The target is an SRPBCC family protein.

Target sequence: MTSSRHTLTRSVVLPAAPADVWSAIGDFHGLGDWHPYVPPSTTDAEDDGIRVFTVEGKVVAREKLLAPVLGVEDHAAYTYTVLDPMLPIADYVATLAVRPHAEGSEVVWSARYESTEEAAAQVEAVFGDGTYGTGLAALQAKFG

Starting nanobody, numbered sequentially rather than by an antibody scheme: EVQLVESGGGLVQAGGSLRLSCVASGIEILYVSMAWYRQPPGNERDWVATINYKLIVYADSVKGRFTVSRDNAKNTLYLQMNSLEPEDTATYYCWDGRNKIWGQGTLVTVSS

This is the structural model for those sequences.
Amino acid sequence: MTSSRHTLTRSVVLPAAPADVWSAIGDFHGLGDWHPYVPPSTTDAEDDGIRVFTVEGKVVAREKLLAPVLGVEDHAAYTYTVLDPMLPIADYVATLAVRPHAEGSEVVWSARYESTEEAAAQVEAVFGDGTYGTGLAALQAKFG
Amino acid sequence: EVQLVESGGGLVQAGGSLRLSCVASGIEILYVSMAWYRQPPGNERDWVATINYKLIVYADSVKGRFTVSRDNAKNTLYLQMNSLEPEDTATYYCWDGRNKIWGQGTLVTVSS
């Protein structure tokens, strides 16, 4: 089985200023506040850069904030990794970013990771369409 | 110990339907990413569908024909397969994404 590097990207253009969009999505620990399919999270007791997602008191996911790419004016982003992923992948690094667009803002949610070619199809469906796509659609409904 | 047991496979004519079950023990399926895979004879295992919390996603080849559901009280994952085609012939496997555990599989044969 040959593993190789893959990328995925989803984006949306919103009719709102980048700062307003970032105010809604820029809190690493607040993903569940705006994403309709992500459960609520808490901050890890020993590492405040880890968000811990729970369903009925059970941990279902943990993600760690990496060195953030802080915003300058109308650009902002954060980058994170998935700890103990429940997909057959390695070295998953994702970025949620907002930047200016002629019609308002563009939100870009992207990732790079290592996997087999077969697993990459699952990642595109689960993370790309399932997580990133639905989250970005929710922002479009909120701001549009 | 985590165990996944698939059932419901069999011989069906093209255009027909089958419902597969995957009974889990040692985990609670609501809290893990669960998936269906299939392995056609002589070929590699292909991803079919994933359910993770509220998210259900499907491979392009099965969208509109296959439906995943679960019964949390019975700790059972289902795959409803409609409009079956000979290309759907495969051994179908249930997968637990947390522990990386496979079931033994259930054979589906679709005849023309």

All structures and changes in binding described here are computational predictions, not laboratory measurements.

## Design 1: Y31F

Binder Y31, in CDR1, packs against target V55, E56, K58 and V60 and hydrogen-bonds to E56. The predicted outcome of Y31F for engagement of the target is essentially no change, and the starting design remains the parent sequence. Phenylalanine keeps the packing but loses the hydrogen bond, suggesting that the hydroxyl contributes little.

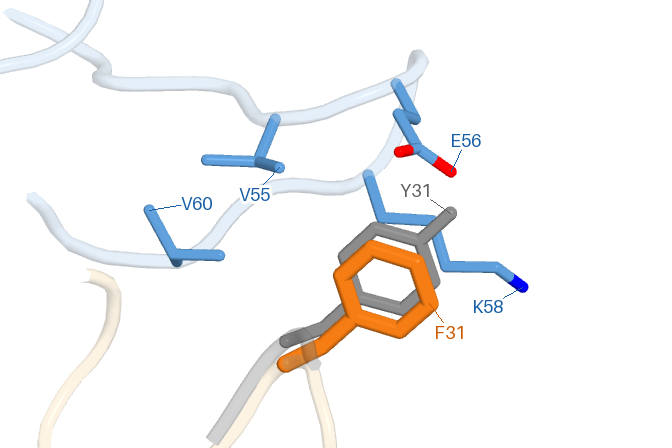
Y31F beside target V55, E56, K58 and V60, with the old side chain in gray, the new one in orange and target residues in blue. The close-ups each come from a single predicted structure, whose polar contacts are dashed; the text goes by what most predictions agree on, which may be fewer bonds.

## Design 2: L30Y and Y31F

Y31F is now paired with L30Y, at the adjacent CDR1 leucine that rests on target V55. The pair leaves predicted binding about unchanged and is not kept. Y30 still meets V55 and F31 packs as before, so extra bulk at position 30 seems to add nothing.

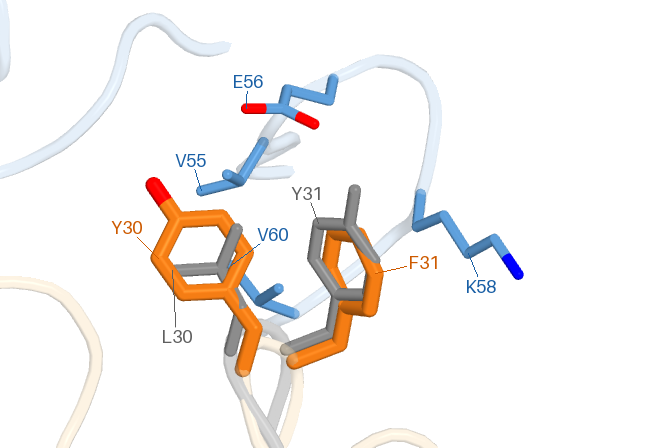
L30Y and Y31F with target V55, E56, K58 and V60.

## Design 3: N52D

Binder N52, in CDR2, only grazes target M86. According to the prediction, the N52D variant binds the target better than the parent sequence, and the mutation is carried forward. Aspartate adds a negative charge with little change in shape, but it makes no consistent contact with the target, so the contacts do not explain the gain.

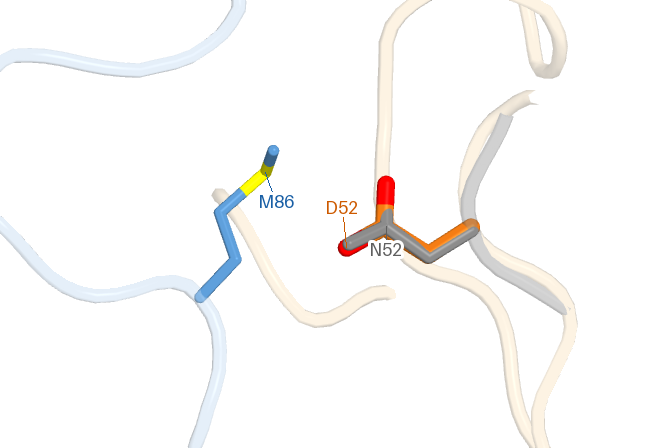
N52D near target M86.

## Design 4: Y31N

Y31N puts a small amide in place of the CDR1 ring that lies across target V55, E56, K58 and V60. It is predicted to render the binder far less potent at binding the target and is discarded. The variant cannot be placed reliably on the target. Since phenylalanine is tolerated here, the likely cause is loss of the ring's broad packing surface.

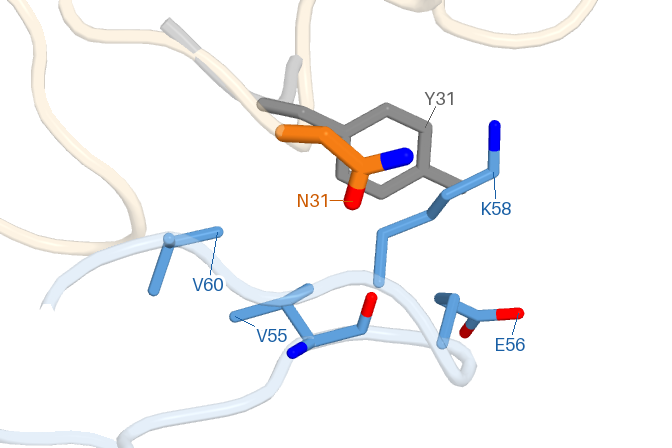
Y31N with target V55, E56, K58 and V60.

## Design 5: Y53K and G97F

Binder Y53, in CDR2, packs against target Y37, P39 and V55, while G97, in CDR3, brushes target P85 and M86. Carrying Y53K and G97F, the modelled complex appears far less stable than that of the parent sequence, which is retained. No reliable binding geometry emerges. A charge on a largely nonpolar patch could be responsible, as could a bulky ring where there was no side chain.

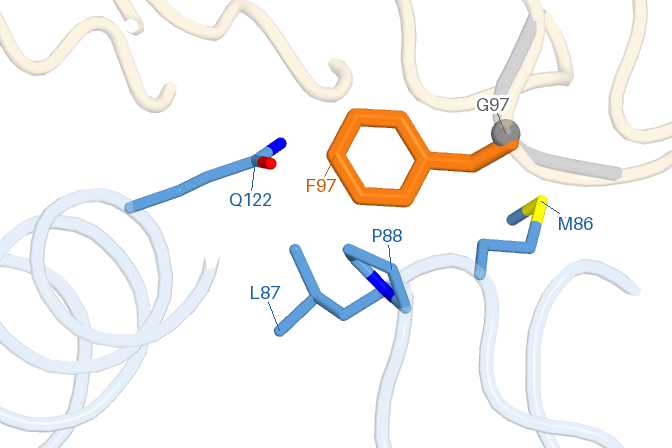
G97F with target M86, L87, P88 and Q122, with the variant laid onto the earlier design's pose.

## Design 6: E28D and D52L

Binder E28, in CDR1, forms a salt bridge with target K58, whereas D52 has no regular partner. The computed outcome of E28D with D52L is a loss of engagement, and neither is kept. The salt bridge disappears, and L52 only skims target M86 and V126. Binder L30 also leaves target V55, although binder S33 gains a hydrogen bond to the M86 backbone. Aspartate may be too short to reach K58, but the pair also removes the favorable D52.

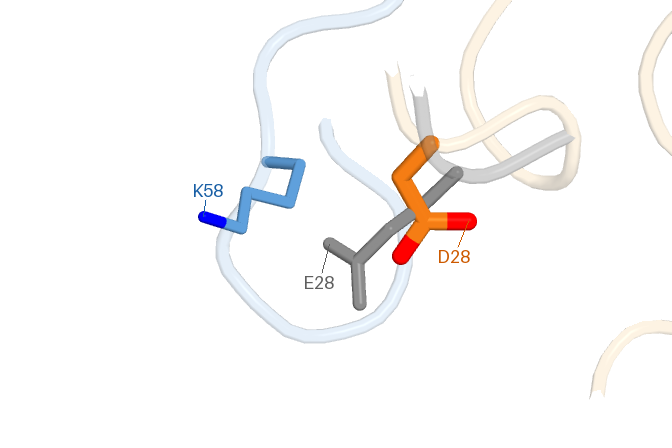
E28D with target K58.

## Design 7: Y31I and Y53I

Isoleucine replaces both binder Y31, which covers target V55, E56, K58 and V60, and binder Y53, which covers target Y37, P39 and V55. The combination greatly weakens predicted binding and is dropped. I31 loses E56, and I53 touches only V55 and V60. Farther away, binder W95 loses target L87 and P88, and binder D46 approaches the like-charged target E118. The shorter, branched side chains may let the whole binder shift.

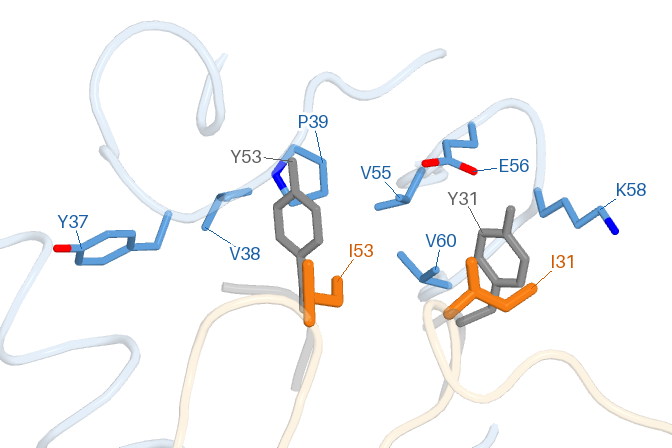
Y31I and Y53I with target Y37, P39, V55, E56, K58 and V60.

## Design 8: Y31W and R98Q

Y31W enlarges the ring lying on target V55, E56, K58 and V60. R98Q replaces a CDR3 arginine that packs against target M86 and hydrogen-bonds to the backbone of target V59. According to the prediction, this variant binds far worse than the parent sequence, which stays in place. Its position on the target is uncertain. Tryptophan may be too large, or glutamine may fail to replace the arginine's contacts.

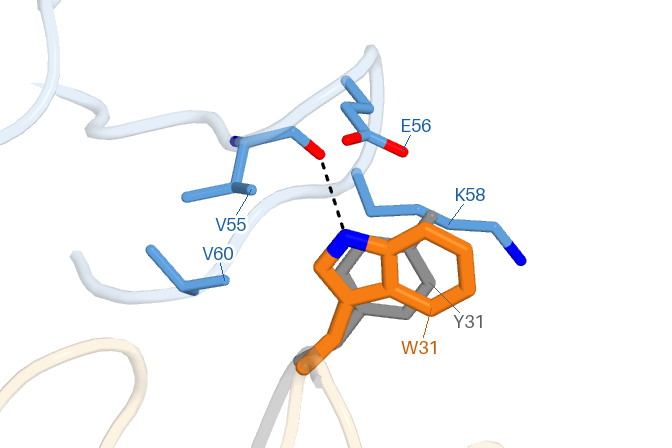
Y31W with target V55, E56, K58 and V60.

## Design 9: L30T and T50I

Binder L30 touches target V55, and T50, in CDR2, hydrogen-bonds to target Q122 while packing against V126. L30T with T50I is expected to render the binder much less potent at binding, and the pair is set aside. There is no dependable model of the new contacts. Isoleucine lacks the hydroxyl that bonds to Q122, a plausible cost, though its effect cannot be separated from that of L30T.

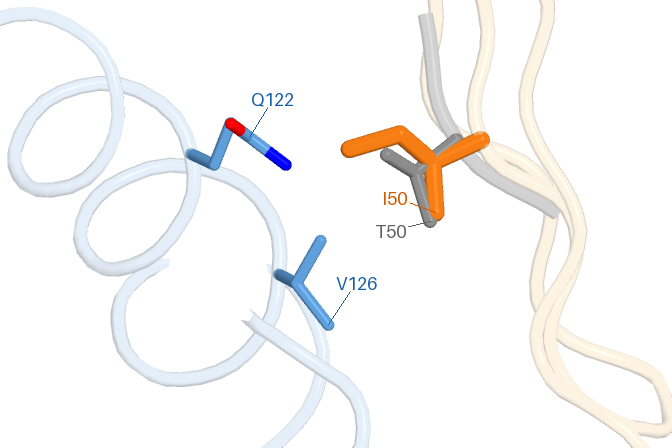
T50I with target Q122 and V126.

## Design 10: V32I and Y53S

Binder V32, in CDR1, rests against target M86, and Y53 against target Y37, P39 and V55. With V32I and Y53S, the predicted complex appears far less stable, so the parent sequence is unchanged. The binder finds no well-defined position. Serine probably leaves the nonpolar patch uncovered, and the larger isoleucine may also crowd M86.

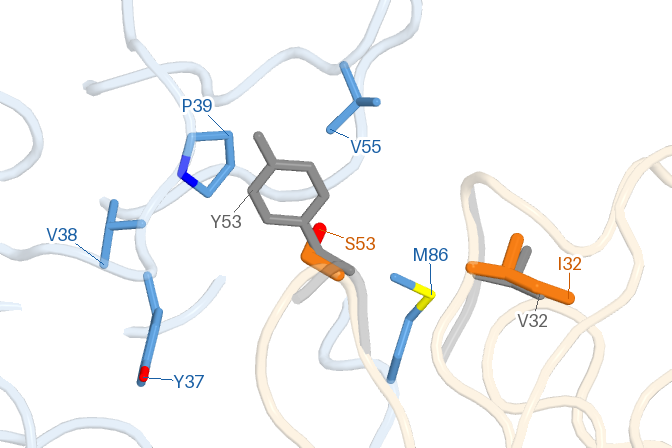
V32I and Y53S with target Y37, V38, P39, V55 and M86, with the variant laid onto the earlier design's pose.

## Design 11: Y53I

Y53I alone replaces the ring that contacts target Y37, P39 and V55. The predicted outcome for engagement is no appreciable change, and the mutation is not adopted. I53 packs against target V55 and V60, while binder L30 loses V55 and binder Y31 loses V60. A nonpolar side chain can apparently compensate by packing differently. The large loss in design 7 therefore points to Y31I, either alone or in combination with Y53I.

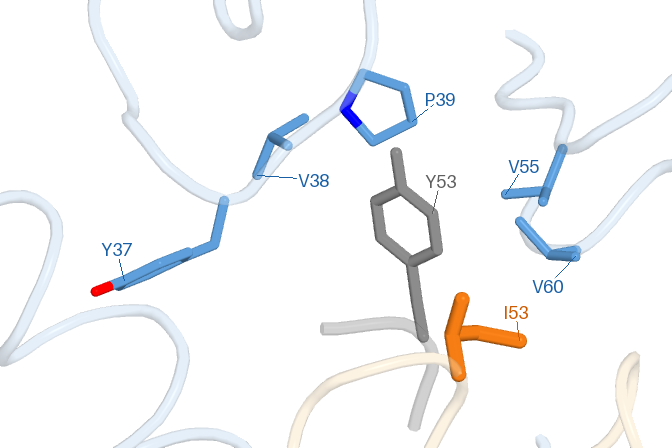
Y53I with target Y37, V38, P39, V55 and V60.

## Design 12: Y53W and G97S

Y53W enlarges the ring on target Y37, P39 and V55, and G97S adds a small side chain where glycine lightly touches target P85 and M86. Together they weaken predicted binding and are rejected. W53 additionally reaches target V38, and S97 packs against M86. However, binder T50 loses its hydrogen bond to target Q122, binder W95 loses target L87, and binder L55 moves from target V126 to Y37. Added local packing seems to come at the expense of fit elsewhere.

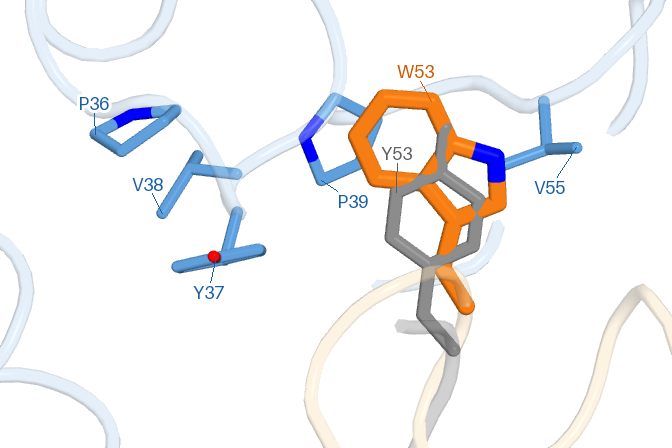
Y53W with target P36, Y37, V38, P39 and V55.

## Design 13: L30V and L55T

In the parent sequence, L30 contacts target V55, and L55, in CDR2, contacts target V126 and G130. The L30V/L55T variant is predicted to bind worse and is not retained. V30 has no persistent contact, and T55 keeps only G130. Binder W95 loses target P88, Y53 gains target V38, and R98 moves its hydrogen bond from the backbone of target V59 to that of V60. A small polar residue at position 55 may cover the helical surface less well than leucine.

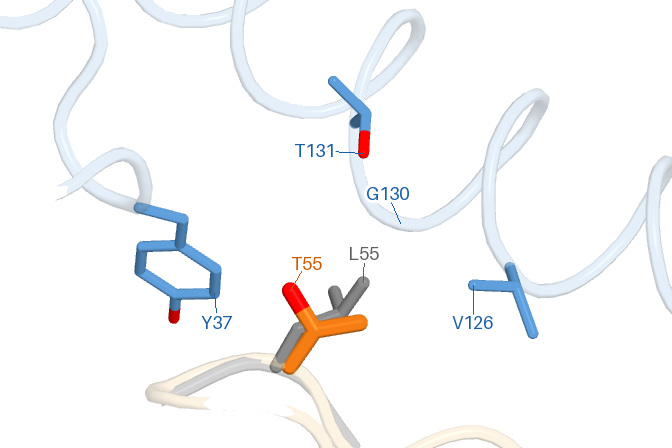
L55T with target Y37, V126, G130 and T131.

## Design 14: L30A

L30A trims the leucine on target V55 to a methyl group. In the prediction it renders the binder more potent at binding the target, and it joins N52D in the parent sequence. A30 makes no lasting contact, so new packing does not account for the gain. A small residue may let CDR1 settle more easily, and the leucine's contact with V55 appears dispensable.

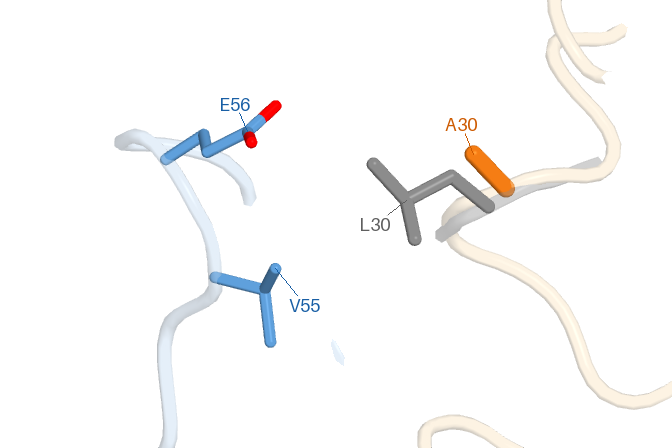
L30A near target V55 and E56.

## Design 15: Y53H

Y53H puts a smaller, more polar ring in place of the tyrosine on target Y37, P39 and V55. Carrying it, the modelled complex appears far less stable than that of the parent sequence, and tyrosine is kept. No trustworthy arrangement of the complex is obtained. Given that isoleucine is tolerated, nonpolar character probably matters more here than aromaticity.

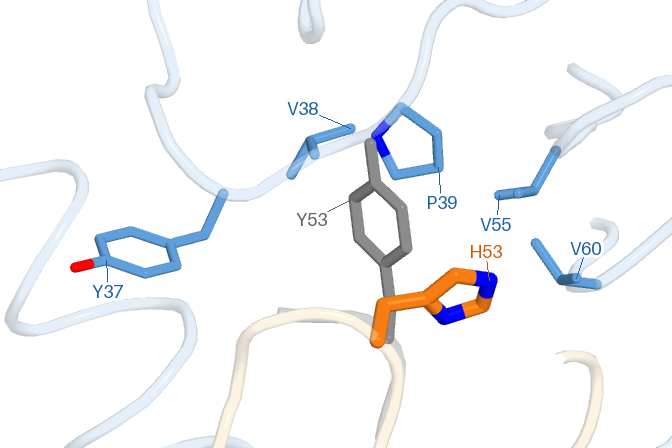
Y53H with target Y37, V38, P39, V55 and V60, with the variant laid onto the earlier design's pose.

## Design 16: D52K and R98K

Binder D52 now grazes target V126, and R98 contacts target M86 and the V59 backbone. The predicted outcome of D52K with R98K is a loss of engagement, and the parent sequence stands. K52 only brushes target P85 and F127, and K98 keeps M86 without the V59 hydrogen bond. Binder Y37 loses its packing against target Q122 and binder K100 its bond to the P85 backbone, while binder S33 gains a bond to the M86 backbone. Charge reversal at position 52 may contribute, but neither mutation is isolated.

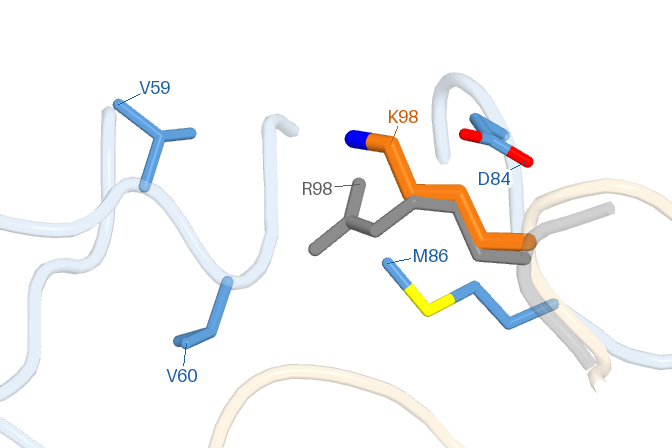
R98K with target V59, V60, D84 and M86.

## Design 17: S33I and R98S

Binder S33, in CDR1, and R98 both lie against target M86, with R98 also bonding to the backbone of target V59. S33I with R98S strengthens predicted binding, and both enter the parent sequence. I33 packs against target M86 and L87, which binder W95 no longer contacts, and S98 scarcely reaches M86. In the binder framework, R45 gains a salt bridge to target E118, R45 and Y37 pack against that residue, and E44 no longer sits near its like charge. Better nonpolar cover and charge pairing could explain the gain, which belongs to the two mutations jointly.

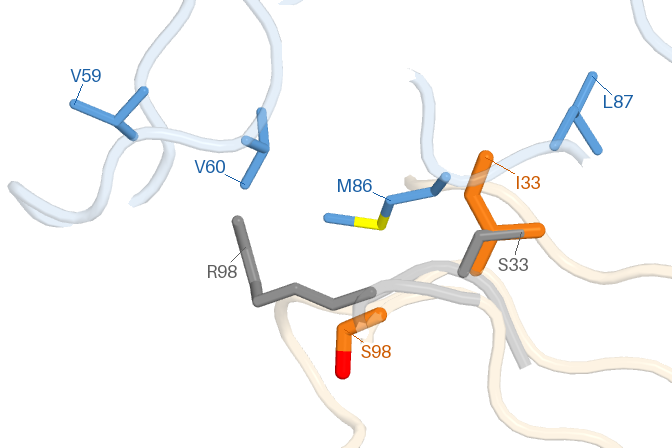
S33I and R98S with target V59, V60, M86 and L87.

## Design 18: K54V

Binder K54, in CDR2, packs against target Y37. According to the prediction, the K54V variant binds far worse than the parent sequence, so lysine stays. V54 still touches target Y37, but binder Y53 no longer does, and binder R45 loses its packing and salt bridge with target E118. A β-branched residue may distort the CDR2 turn and tilt the binder, disturbing distant contacts.

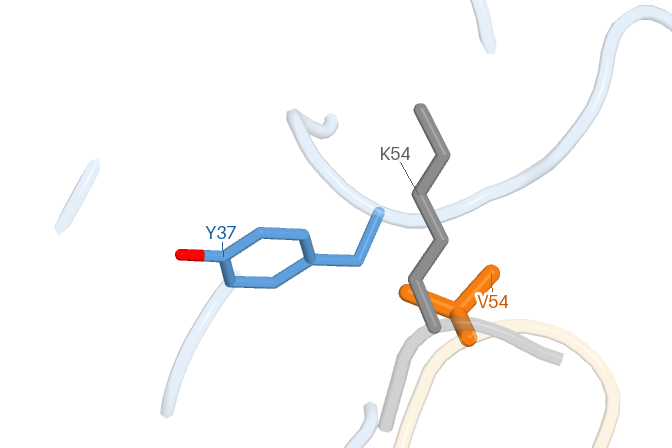
K54V with target Y37.

## Final design and target preferences

The best design overall is design 17, which carries L30A, S33I, N52D and R98S. It is predicted to bind far better than the starting nanobody, and its interface is modelled with confidence.

Final sequence: EVQLVESGGGLVQAGGSLRLSCVASGIEIAYVIMAWYRQPPGNERDWVATIDYKLIVYADSVKGRFTVSRDNAKNTLYLQMNSLEPEDTATYYCWDGSNKIWGQGTLVTVSS

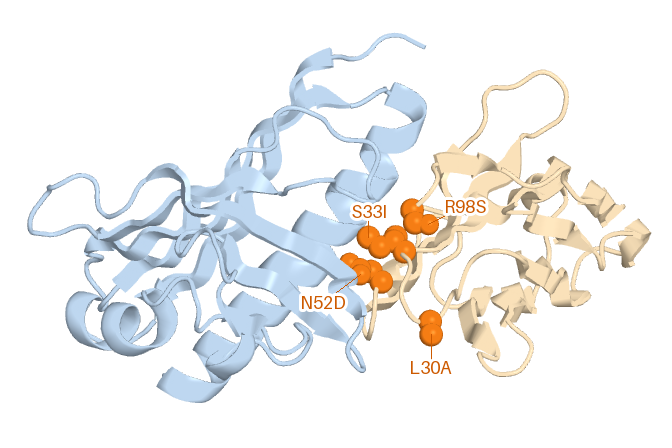
The final complex, with the target in pale blue, the binder in pale orange and side chains that differ from the start as orange spheres.

The predictions favor tyrosine or phenylalanine at binder position 31, against target V55, E56 and K58, and a sizeable, mostly nonpolar residue at position 53, where tyrosine and isoleucine perform similarly. Beside target Y37, lysine is strongly preferred to valine at position 54. Alanine at 30 and aspartate at 52 each help despite making little or no contact.

Support for the other positions comes from paired mutations or modelled contacts alone. The target loop from P85 to P88 is covered by nonpolar binder residues V32, I33 and W95, with K100 bonding to its backbone. The target's helical surface takes packing from binder W47, T50, L55 and V57, and a hydrogen bond from binder Y37 to Q122. Binder E28 and R45 supply long, oppositely charged partners for target K58 and E118, respectively.

The predictions disfavor losing the ring at position 31, placing a polar residue such as histidine at 53, and introducing valine at 54. Less certainly, they argue against tryptophan at 31 or 53, a side chain at 97, a shorter residue at 28 or 55, isoleucine at 50, and leucine or lysine at 52. Overall, they favor side chains that fit their own patch while preserving contacts across the rest of the interface.